Designing an antibody against a DUF2283 domain-containing protein

The target is a DUF2283 domain-containing protein from Bdellovibrionota.

Target sequence: MKITYDKNADALYISINENADVSETEEIRPDLFIDKDKSGSLLGIEILGVSKQIPAEQLKNIKFEVA

Starting antibody Fv, numbered sequentially along each chain: VH: QVQLPESGPRLVKPSETLSLTCSVSGESENEYGYYGTWIRQHPGKGLEWIGNIRPTGVTNYSPSLKTRLTISIDTSKNQFYLRLNSATAADTAVYYCARASRLDDPDENYIRAIDVWGQGTTVTVSS VL: DIVMTQSPLSLPVTPGEPASISCRSSQSVVSSSGKTLLDWYLQKPGQSPQLLIYLASNRFSGVPDRFSGSGSGTYFTLKISRVEAEDVGVYYCMQSKKFPYTFGQGTKVEIK

The predicted pose of the binder on its target:
Amino acid sequence: MKITYDKNADALYISINENADVSETEEIRPDLFIDKDKSGSLLGIEILGVSKQIPAEQLKNIKFEVA
Amino acid sequence: QVQLPESGPRLVKPSETLSLTCSVSGESENEYGYYGTWIRQHPGKGLEWIGNIRPTGVTNYSPSLKTRLTISIDTSKNQFYLRLNSATAADTAVYYCARASRLDDPDENYIRAIDVWGQGTTVTVSS
Amino acid sequence: DIVMTQSPLSLPVTPGEPASISCRSSQSVVSSSGKTLLDWYLQKPGQSPQLLIYLASNRFSGVPDRFSGSGSGTYFTLKISRVEAEDVGVYYCMQSKKFPYTFGQGTKVEIK
């Protein structure tokens, strides 16, 4: 699982499986895209306009916790 | 007035790498990211979608070219690139770069479509 | 791959007359959210393609209202109500439902 943020484009991508081919991409709401494989399984999530929602300082300090 | 000039060598020898650069300029490139798109047109033939790339570097390739194809992007330069390895005469075509941008439609959610195309550059693969 | 098939491939027209081009897809091009992911492009002689219609029926900005698109599921039509000399060129449909995106073969519209 990999999270990438490109500051110039203000775009965030959450990659669930980097090794699978994307079959479909769909914008499910403004600035939110999902990628699916041939079986319909989720491969990734793309978010645009990230800095309008989240200050850049908070993006540097993402916590990942397993409950 | 978004412009997408293609640049790169116009003559490529068989087995060598076809390399092109798309430079994106104009007012609207500053809004949100766009998908950089490559499309080619063989002599006297129709349009063939090659692949695209997102600002985050995520790529999608035509399966017929995937093993030889690399598309990359440099968002700080506002450029994206095409590399096609092991060129053959079958790769001779006009190559277009294009962008797929969000369209503003008050009755629909924003959608992407290929709204701006470069002028195209002819690449010939021959000895 | 989703195969896009256009008919006719060649369409000679008289200025002022209507024209109609069809496009058929081998699979549905409707997204899970109900959007019809079918676009139309025109490539005028010596020029790059330009977007005419998106989502099957929406005219792109600056496209004259003599152009209209319609269709459902797997069958789509582009109509020109009164052809003008500037409308000559090759028309392509394209689906963006599944990768690889695919174009129809093109329909060449020319003046008789």
């Amino acid at each position: 699982m990999k999270i990438t943020y490109d500051k110039n484009a203000d775009a965030l991508y959450i990659s669930i499986n980097e090794n699978a081919d994307v079959s479909e991409t769909e914008e499910i709401r403004p600035d939110l895209f999902i990628d699916k494989d041939k079986s319909g399984s989720l491969l990734g999530i793309e978010i645009l306009g990230v800095s309008k929602q989240i200050p850049a300082e908070q993006l540097k300090n993402i916590k990942f916790e397993v409950a | 007035q978004v412009q997408l000039p293609e640049s790169g060598p116009r003559l490529v020898k068989p087995s060598e790498t076809l390399s092109l650069t798309c430079s994106v300029s104009g007012e609207s490139e500053n809004e949100y990211g766009y998908y950089g798109t490559w499309i080619r047109q063989h002599p006297g033939k129709g349009l063939e979608w090659i692949g695209n790339i997102r600002p985050t570097g995520v790529t999608n390739y035509s399966p017929s070219l995937k093993t030889r194809l690399t598309i990359s992007i440099d968002t700080s330069k506002n450029q994206f690139y095409l590399r096609l390895n092991s060129a053959t005469a079958a790769d001779t075509a006009v190559y277009y770069c294009a962008r797929a941008s969000r369209l503003d439609d008050p009755d629909e959610n924003y959608i992407r479509a290929i709204d701006v195309w470069g002028q195209g550059t002819t690449v010939t693969v021959s000895s | 791959d989703i195969v896009m098939t256009q008919s006719p491939l060649s369409l000679p027209v008289t200025p002022g007359e209507p024209a109609s081009i069809s496009c058929r897809s081998s699979q549905s091009v409707v997204s899970s959210s109900g959007k019809t992911l079918l676009d139309w492009y025109l490539q005028k002689p010596g020029q790059s393609p330009q977007l005419l219609i998106y989502l099957a029926s929406n005219r792109f900005s600056g496209v004259p209202d003599r152009f209209s698109g319609s269709g459902s599921g797997t069958y789509f039509t582009l109509k020109i109500s009164r052809v003008e000399a500037e409308d000559v060129g090759v028309y392509y449909c394209m689906q963006s439902k599944k990768f690889p995106y695919t174009f129809g073969q093109g329909t060449k519209v020319e003046i008789k």

All structures and outcomes here are computed predictions, plausible but unverified by measurement.

1. Problem: What happens when heavy-chain Arg112→Leu, in CDR-H3, joins light-chain Ser32→Tyr, in CDR-L1? Solution: The pair is predicted to be harmful, so the starting design remains the running best. Leucine rests against target Phe33, as arginine does, but removes a positive charge facing an acidic target. Tyrosine hydrogen-bonds to target Glu26 as serine does, though now through the backbone. Either edit could be responsible.

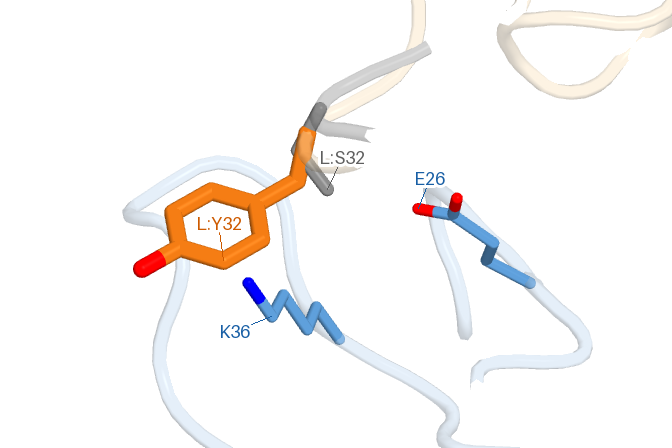
Light-chain Ser32→Tyr near target Glu26 and Lys36, with the old side chain gray, the new one orange and target residues blue. These views use one predicted model apiece and draw its polar contacts as dashes; only those that persist from model to model count as bonds in the text.

2. Problem: How does heavy-chain Arg54→Lys, in CDR-H2, fare? Solution: This edit is predicted to be helpful and enters the running best. Lysine keeps the salt bridges to target Asp35 and Glu46, and trades a hydrogen bond to target Thr25 for packing against target Tyr13. Elsewhere, heavy-chain Arg112 pairs with target Glu46, and light-chain Lys35 replaces heavy-chain Arg102 as the partner of target Glu27. The slimmer side chain may fit better while supplying the same charge.

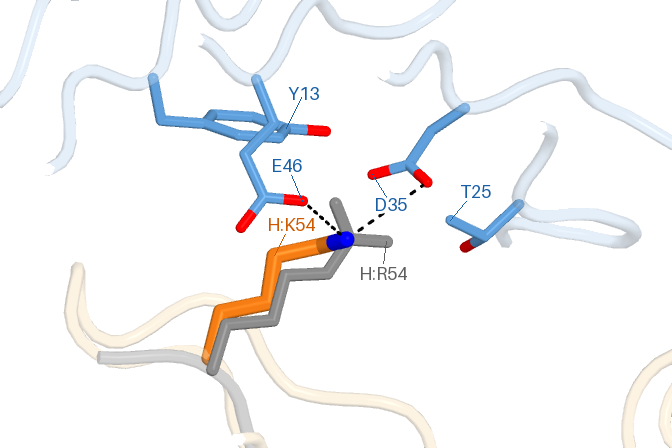
Heavy-chain Arg54→Lys with target Tyr13, Thr25, Asp35 and Glu46.

3. Problem: What follows from heavy-chain Lys54→Leu together with Tyr110→Gln, in CDR-H3? Solution: The candidate is predicted to be harmful and is dropped. Leucine lies against target Tyr13 and Glu46 but cannot form lysine's salt bridges to target Asp35 and Glu46. Glutamine only grazes target Pro30, where tyrosine sits snugly. Lost charge pairing is a likely cause, though the two edits are not separated.

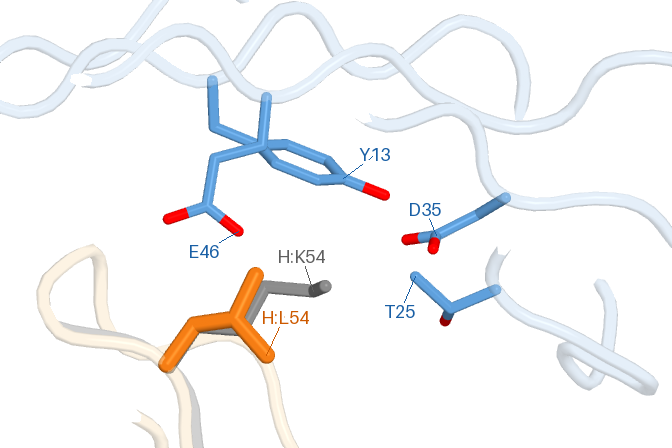
Heavy-chain Lys54→Leu with target Tyr13, Thr25, Asp35 and Glu46.

4. Problem: What does heavy-chain Tyr32→Trp do in CDR-H1? Solution: It is predicted to be harmless, and the running best stands. The larger ring keeps tyrosine's contacts with target Leu48 and Gly49 and also reaches target Asp31. There seems to be room for extra bulk here, but little reward for it.

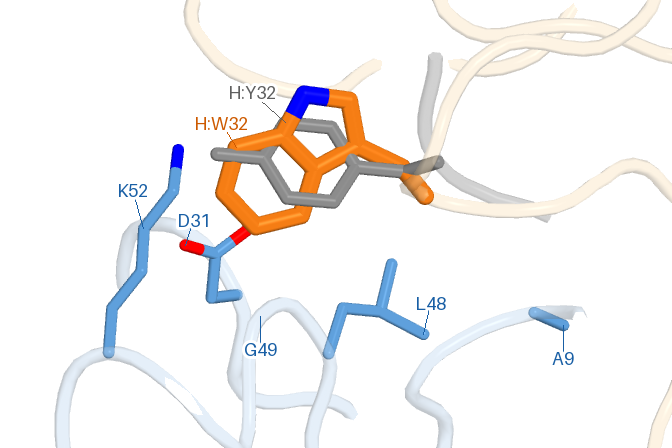
Heavy-chain Tyr32→Trp with target Asp31, Leu48, Gly49 and Lys52.

5. Problem: How does heavy-chain Tyr110→Ile compare with the running best? Solution: The swap is predicted to be harmless and is not kept. Packing against target Pro30 gives way to a backbone hydrogen bond with target Glu27, while heavy-chain Glu31 gains a salt bridge to target Lys52. These changes may offset one another, and an aromatic ring appears dispensable here.

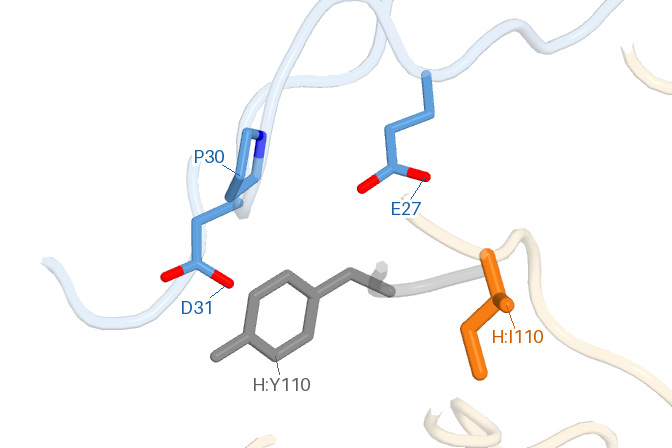
Heavy-chain Tyr110→Ile with target Glu27, Pro30 and Asp31.

6. Problem: What is the effect of heavy-chain Pro55→Asn, in CDR-H2? Solution: The predicted effect is harmful, so proline stays. Both residues touch target Ala9, which leaves the direct contact unable to explain the result. Elsewhere, heavy-chain Tyr110 gains contact with target Glu27, and heavy-chain Arg112 loses its salt bridge to target Glu46. Proline's rigid, nonpolar ring may steady the loop and suit alanine better than a polar amide does.

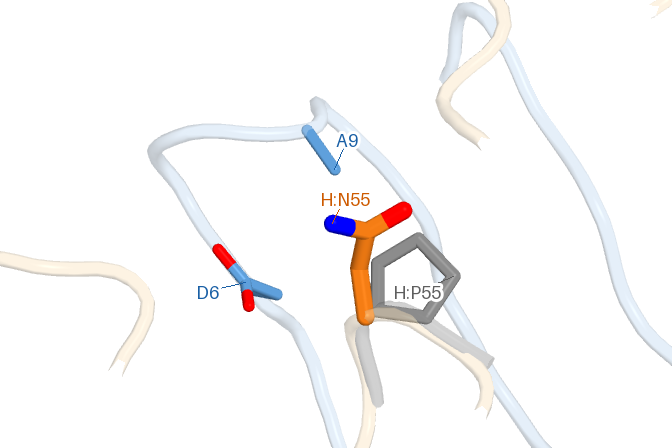
Heavy-chain Pro55→Asn with target Asp6 and Ala9.

7. Problem: What comes of heavy-chain Ile111→Val, in CDR-H3? Solution: Shortening this side chain is predicted to be harmless, and the running best is unchanged. Either residue merely brushes target Glu27, so the missing carbon probably has little to do at the interface.

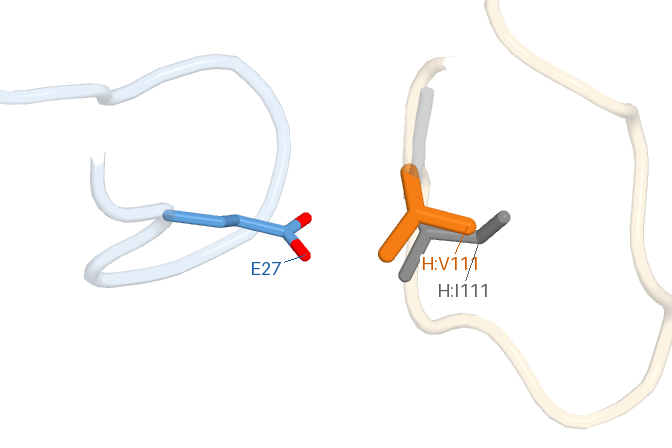
Heavy-chain Ile111→Val near target Glu27.

8. Problem: How do heavy-chain Tyr35→Arg, in CDR-H1, and Thr56→Val, in CDR-H2, fare together? Solution: They are predicted to be helpful, and both join the running best. Arginine turns tyrosine's hydrogen bond with target Glu46 into a salt bridge and lies against target Phe33. Valine keeps threonine's packing on target Ala11 and Tyr13 with a fully nonpolar side chain, but loses target Thr4. Heavy-chain Arg112 shifts its pairing from target Glu46 to Glu27 and Asp31, while light-chain Lys35 loses its bridge to target Glu27. Both edits look chemically suited to their sites, and neither can take sole credit.

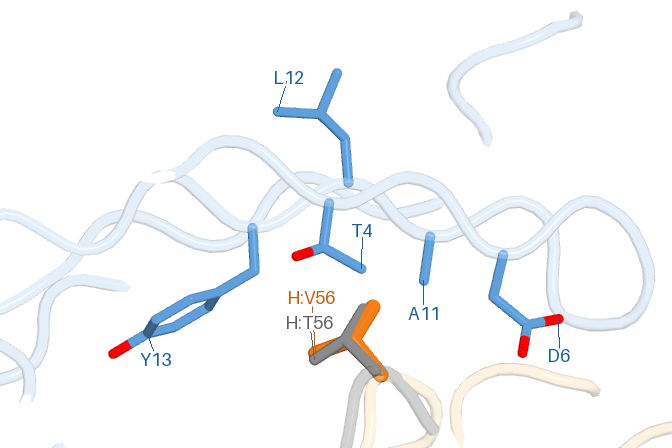
Heavy-chain Thr56→Val with target Thr4, Ala11, Leu12 and Tyr13.

9. Problem: What does heavy-chain Thr59→Pro do in CDR-H2? Solution: Proline is predicted to be helpful and is carried into the running best. Neither residue makes lasting contact with the target. Heavy-chain Pro55 moves from target Ala9 to Ala11, and heavy-chain Lys54 loses its salt bridge to target Glu46. These contacts do not explain the gain, although proline might stiffen the loop in a useful shape.

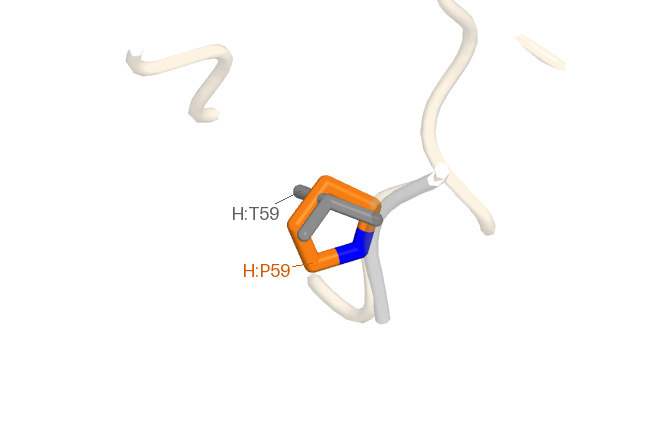
Heavy-chain Thr59→Pro, with no target residue close enough to be drawn.

10. Problem: What happens with heavy-chain Arg35→Ser? Solution: This candidate is predicted to be harmful, so arginine stays. Serine loses both the packing against target Phe33 and the salt bridge to target Glu46. Heavy-chain Lys54 regains its own bridge to target Glu46, but heavy-chain Arg112 loses its bridges to target Glu27 and Asp31. Since this edit is made alone, it suggests that arginine's reach and charge matter here.

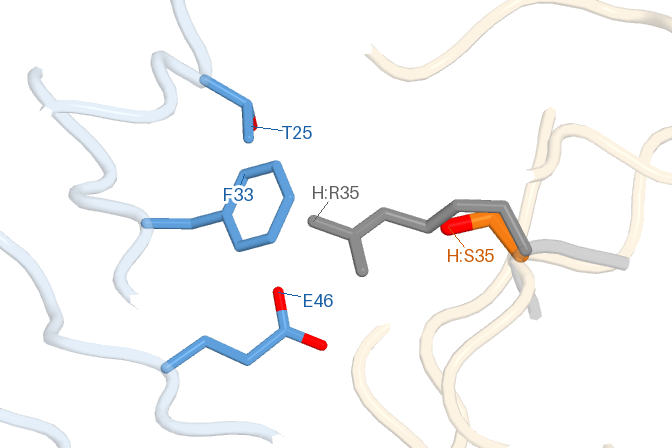
Heavy-chain Arg35→Ser with target Thr25, Phe33 and Glu46.

11. Problem: Where does heavy-chain Tyr110→Phe leave the design? Solution: Removing the hydroxyl is predicted to be harmless, and the running best keeps tyrosine. Both rings lie along target Glu27, Arg29 and Pro30, and phenylalanine also touches target Ile28. Light-chain Lys98 loses contact with target Glu24. The hydroxyl apparently adds little, consistent with the earlier tolerance of isoleucine.

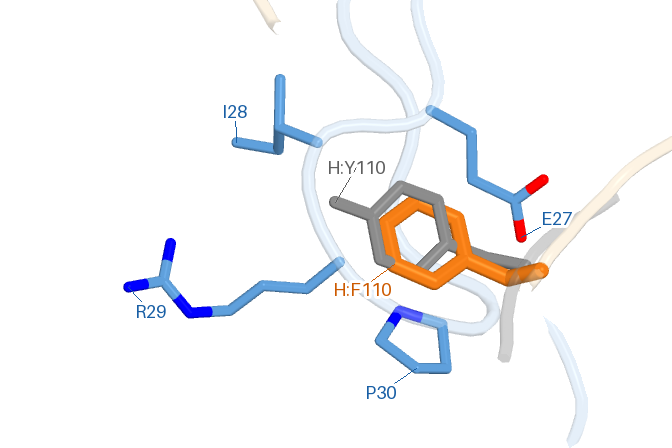
Heavy-chain Tyr110→Phe with target Glu27, Ile28, Arg29 and Pro30.

12. Problem: What is the result of heavy-chain Asn109→Asp, in CDR-H3? Solution: The edit is predicted to be harmless and is not adopted. Asparagine just skims target Pro30, and aspartate makes no persistent contact. The new negative charge is probably too peripheral to matter.

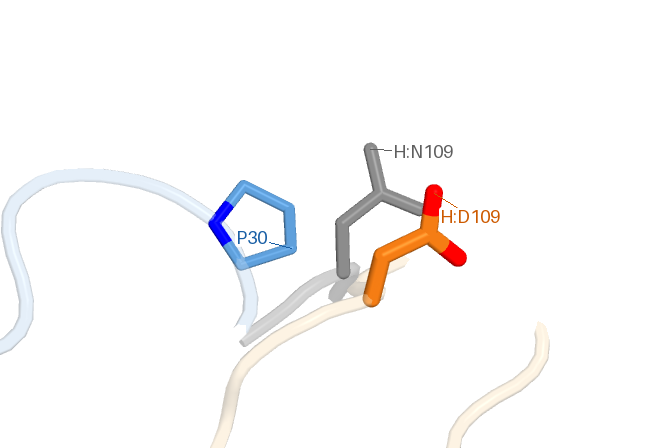
Heavy-chain Asn109→Asp near target Pro30.

13. Problem: How do heavy-chain Tyr32→Pro and Gly33→Arg act together in CDR-H1? Solution: The combination is predicted to be harmless, leaving the running best in place. Tyrosine's packing on target Gly49 and Lys52, and its hydrogen bond to the latter, give way to proline's contacts with target Asn8 and Ala9. Glycine hardly meets target Ala9, whereas arginine packs against target Leu48 but brings its positive charge near target Lys52. New packing may balance the losses and the repulsion.

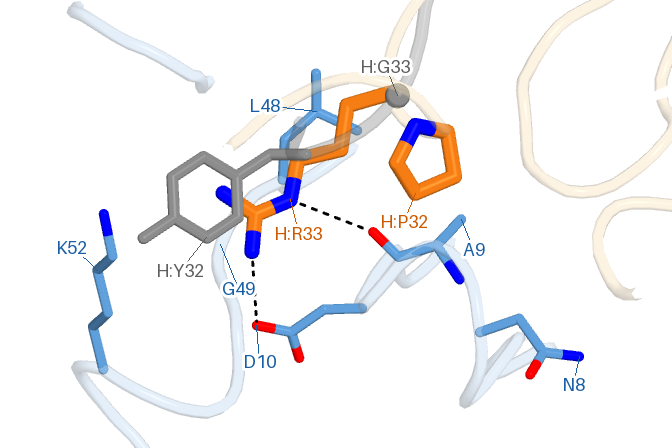
Heavy-chain Tyr32→Pro and Gly33→Arg with target Asn8, Ala9, Leu48, Gly49 and Lys52, the old binder laid onto the new pose.

14. Problem: What follows when heavy-chain Tyr110→Lys accompanies light-chain Phe99→Leu, in CDR-L3? Solution: These edits are predicted to be harmful, and neither is kept. Lysine gives up tyrosine's packing along target Glu27, Arg29 and Pro30, leaving only a glancing contact with the glutamate. Leucine keeps the backbone hydrogen bond to target Ser23 and the contact with target Val22, but lacks phenylalanine's reach to target Glu24 and Thr25. Heavy-chain Arg112 also loses its bridges to target Glu27 and Asp31. Reduced packing at either site could contribute.

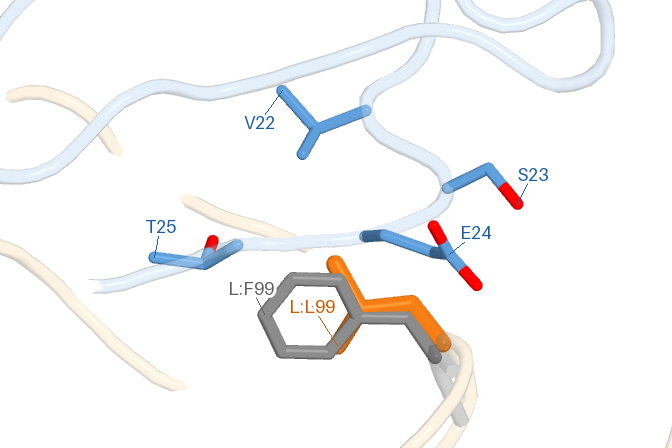
Light-chain Phe99→Leu with target Val22, Ser23, Glu24 and Thr25.

15. Problem: How does heavy-chain Arg35→His fare alongside light-chain Lys98→Arg, in CDR-L3? Solution: Together they are predicted to be harmful, and the running best holds. Light-chain Arg98 adds a salt bridge to target Glu24, which lysine only leans against. Histidine, shorter than arginine and mostly uncharged, reduces the bridge with target Glu46 to a hydrogen bond and loses target Phe33. Heavy-chain Arg112 again loses its bridges to target Glu27 and Asp31. The resemblance to the serine candidate points toward the histidine, though it is not tested alone.

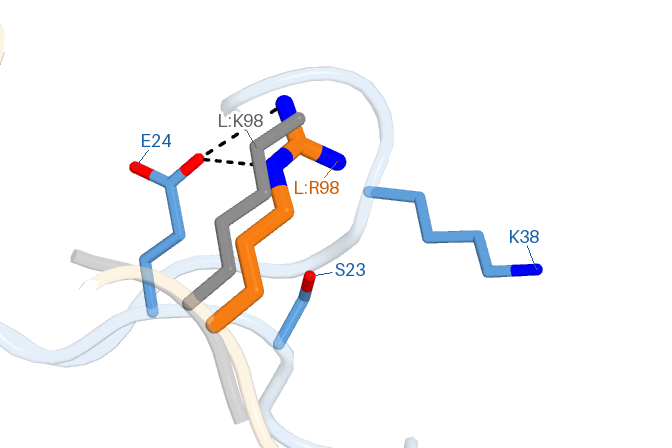
Light-chain Lys98→Arg with target Ser23, Glu24 and Lys38.

The overall best is candidate 9, which carries heavy-chain Tyr35→Arg, Arg54→Lys, Thr56→Val and Thr59→Pro. It is predicted to be far better than the start, and its interface is modelled with confidence.

Final sequence: VH: QVQLPESGPRLVKPSETLSLTCSVSGESENEYGYRGTWIRQHPGKGLEWIGNIKPVGVPNYSPSLKTRLTISIDTSKNQFYLRLNSATAADTAVYYCARASRLDDPDENYIRAIDVWGQGTTVTVSS VL: DIVMTQSPLSLPVTPGEPASISCRSSQSVVSSSGKTLLDWYLQKPGQSPQLLIYLASNRFSGVPDRFSGSGSGTYFTLKISRVEAEDVGVYYCMQSKKFPYTFGQGTKVEIK

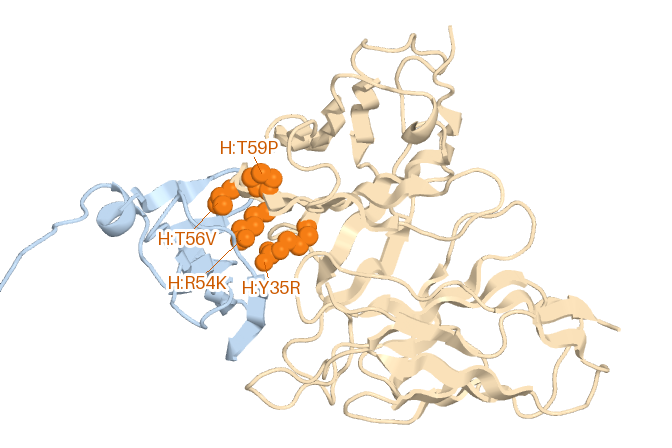
The whole final complex, with the target pale blue, the binder pale orange and side chains that differ from the start as orange spheres.

For this target, the predictions favor long, positive side chains facing its acidic residues: heavy-chain Arg35 at target Glu46, heavy-chain Lys54 at target Asp35, and heavy-chain Arg112 at target Glu27 and Asp31. These also pack against target Phe33 or Tyr13. Beside them, the favored design sets compact, nonpolar heavy-chain Pro55, Val56 and Val58 over the target's Ala11–Tyr13 strand, with heavy-chain Pro59 helping indirectly.

The light chain holds target Val22 to Glu26 through the ring and backbone of its Phe99, the charge of its Lys97, and hydrogen bonds from its Ser32 and Ser33. Untested support comes from heavy-chain Arg102, Lys66 and Thr75, which meet target Asp31, Asp21 and Asp6, respectively.

Heavy-chain position 110 accepts aromatic or branched hydrophobic residues, and heavy-chain 32, 109 and 111 tolerate the changes tried. The predictions argue against serine at heavy-chain 35 and asparagine at heavy-chain 55. Less certainly, because the edits come in pairs, they discourage removing the charge at heavy-chain 54 or 112, placing histidine at heavy-chain 35, putting glutamine or lysine at heavy-chain 110, and shrinking light-chain Phe99.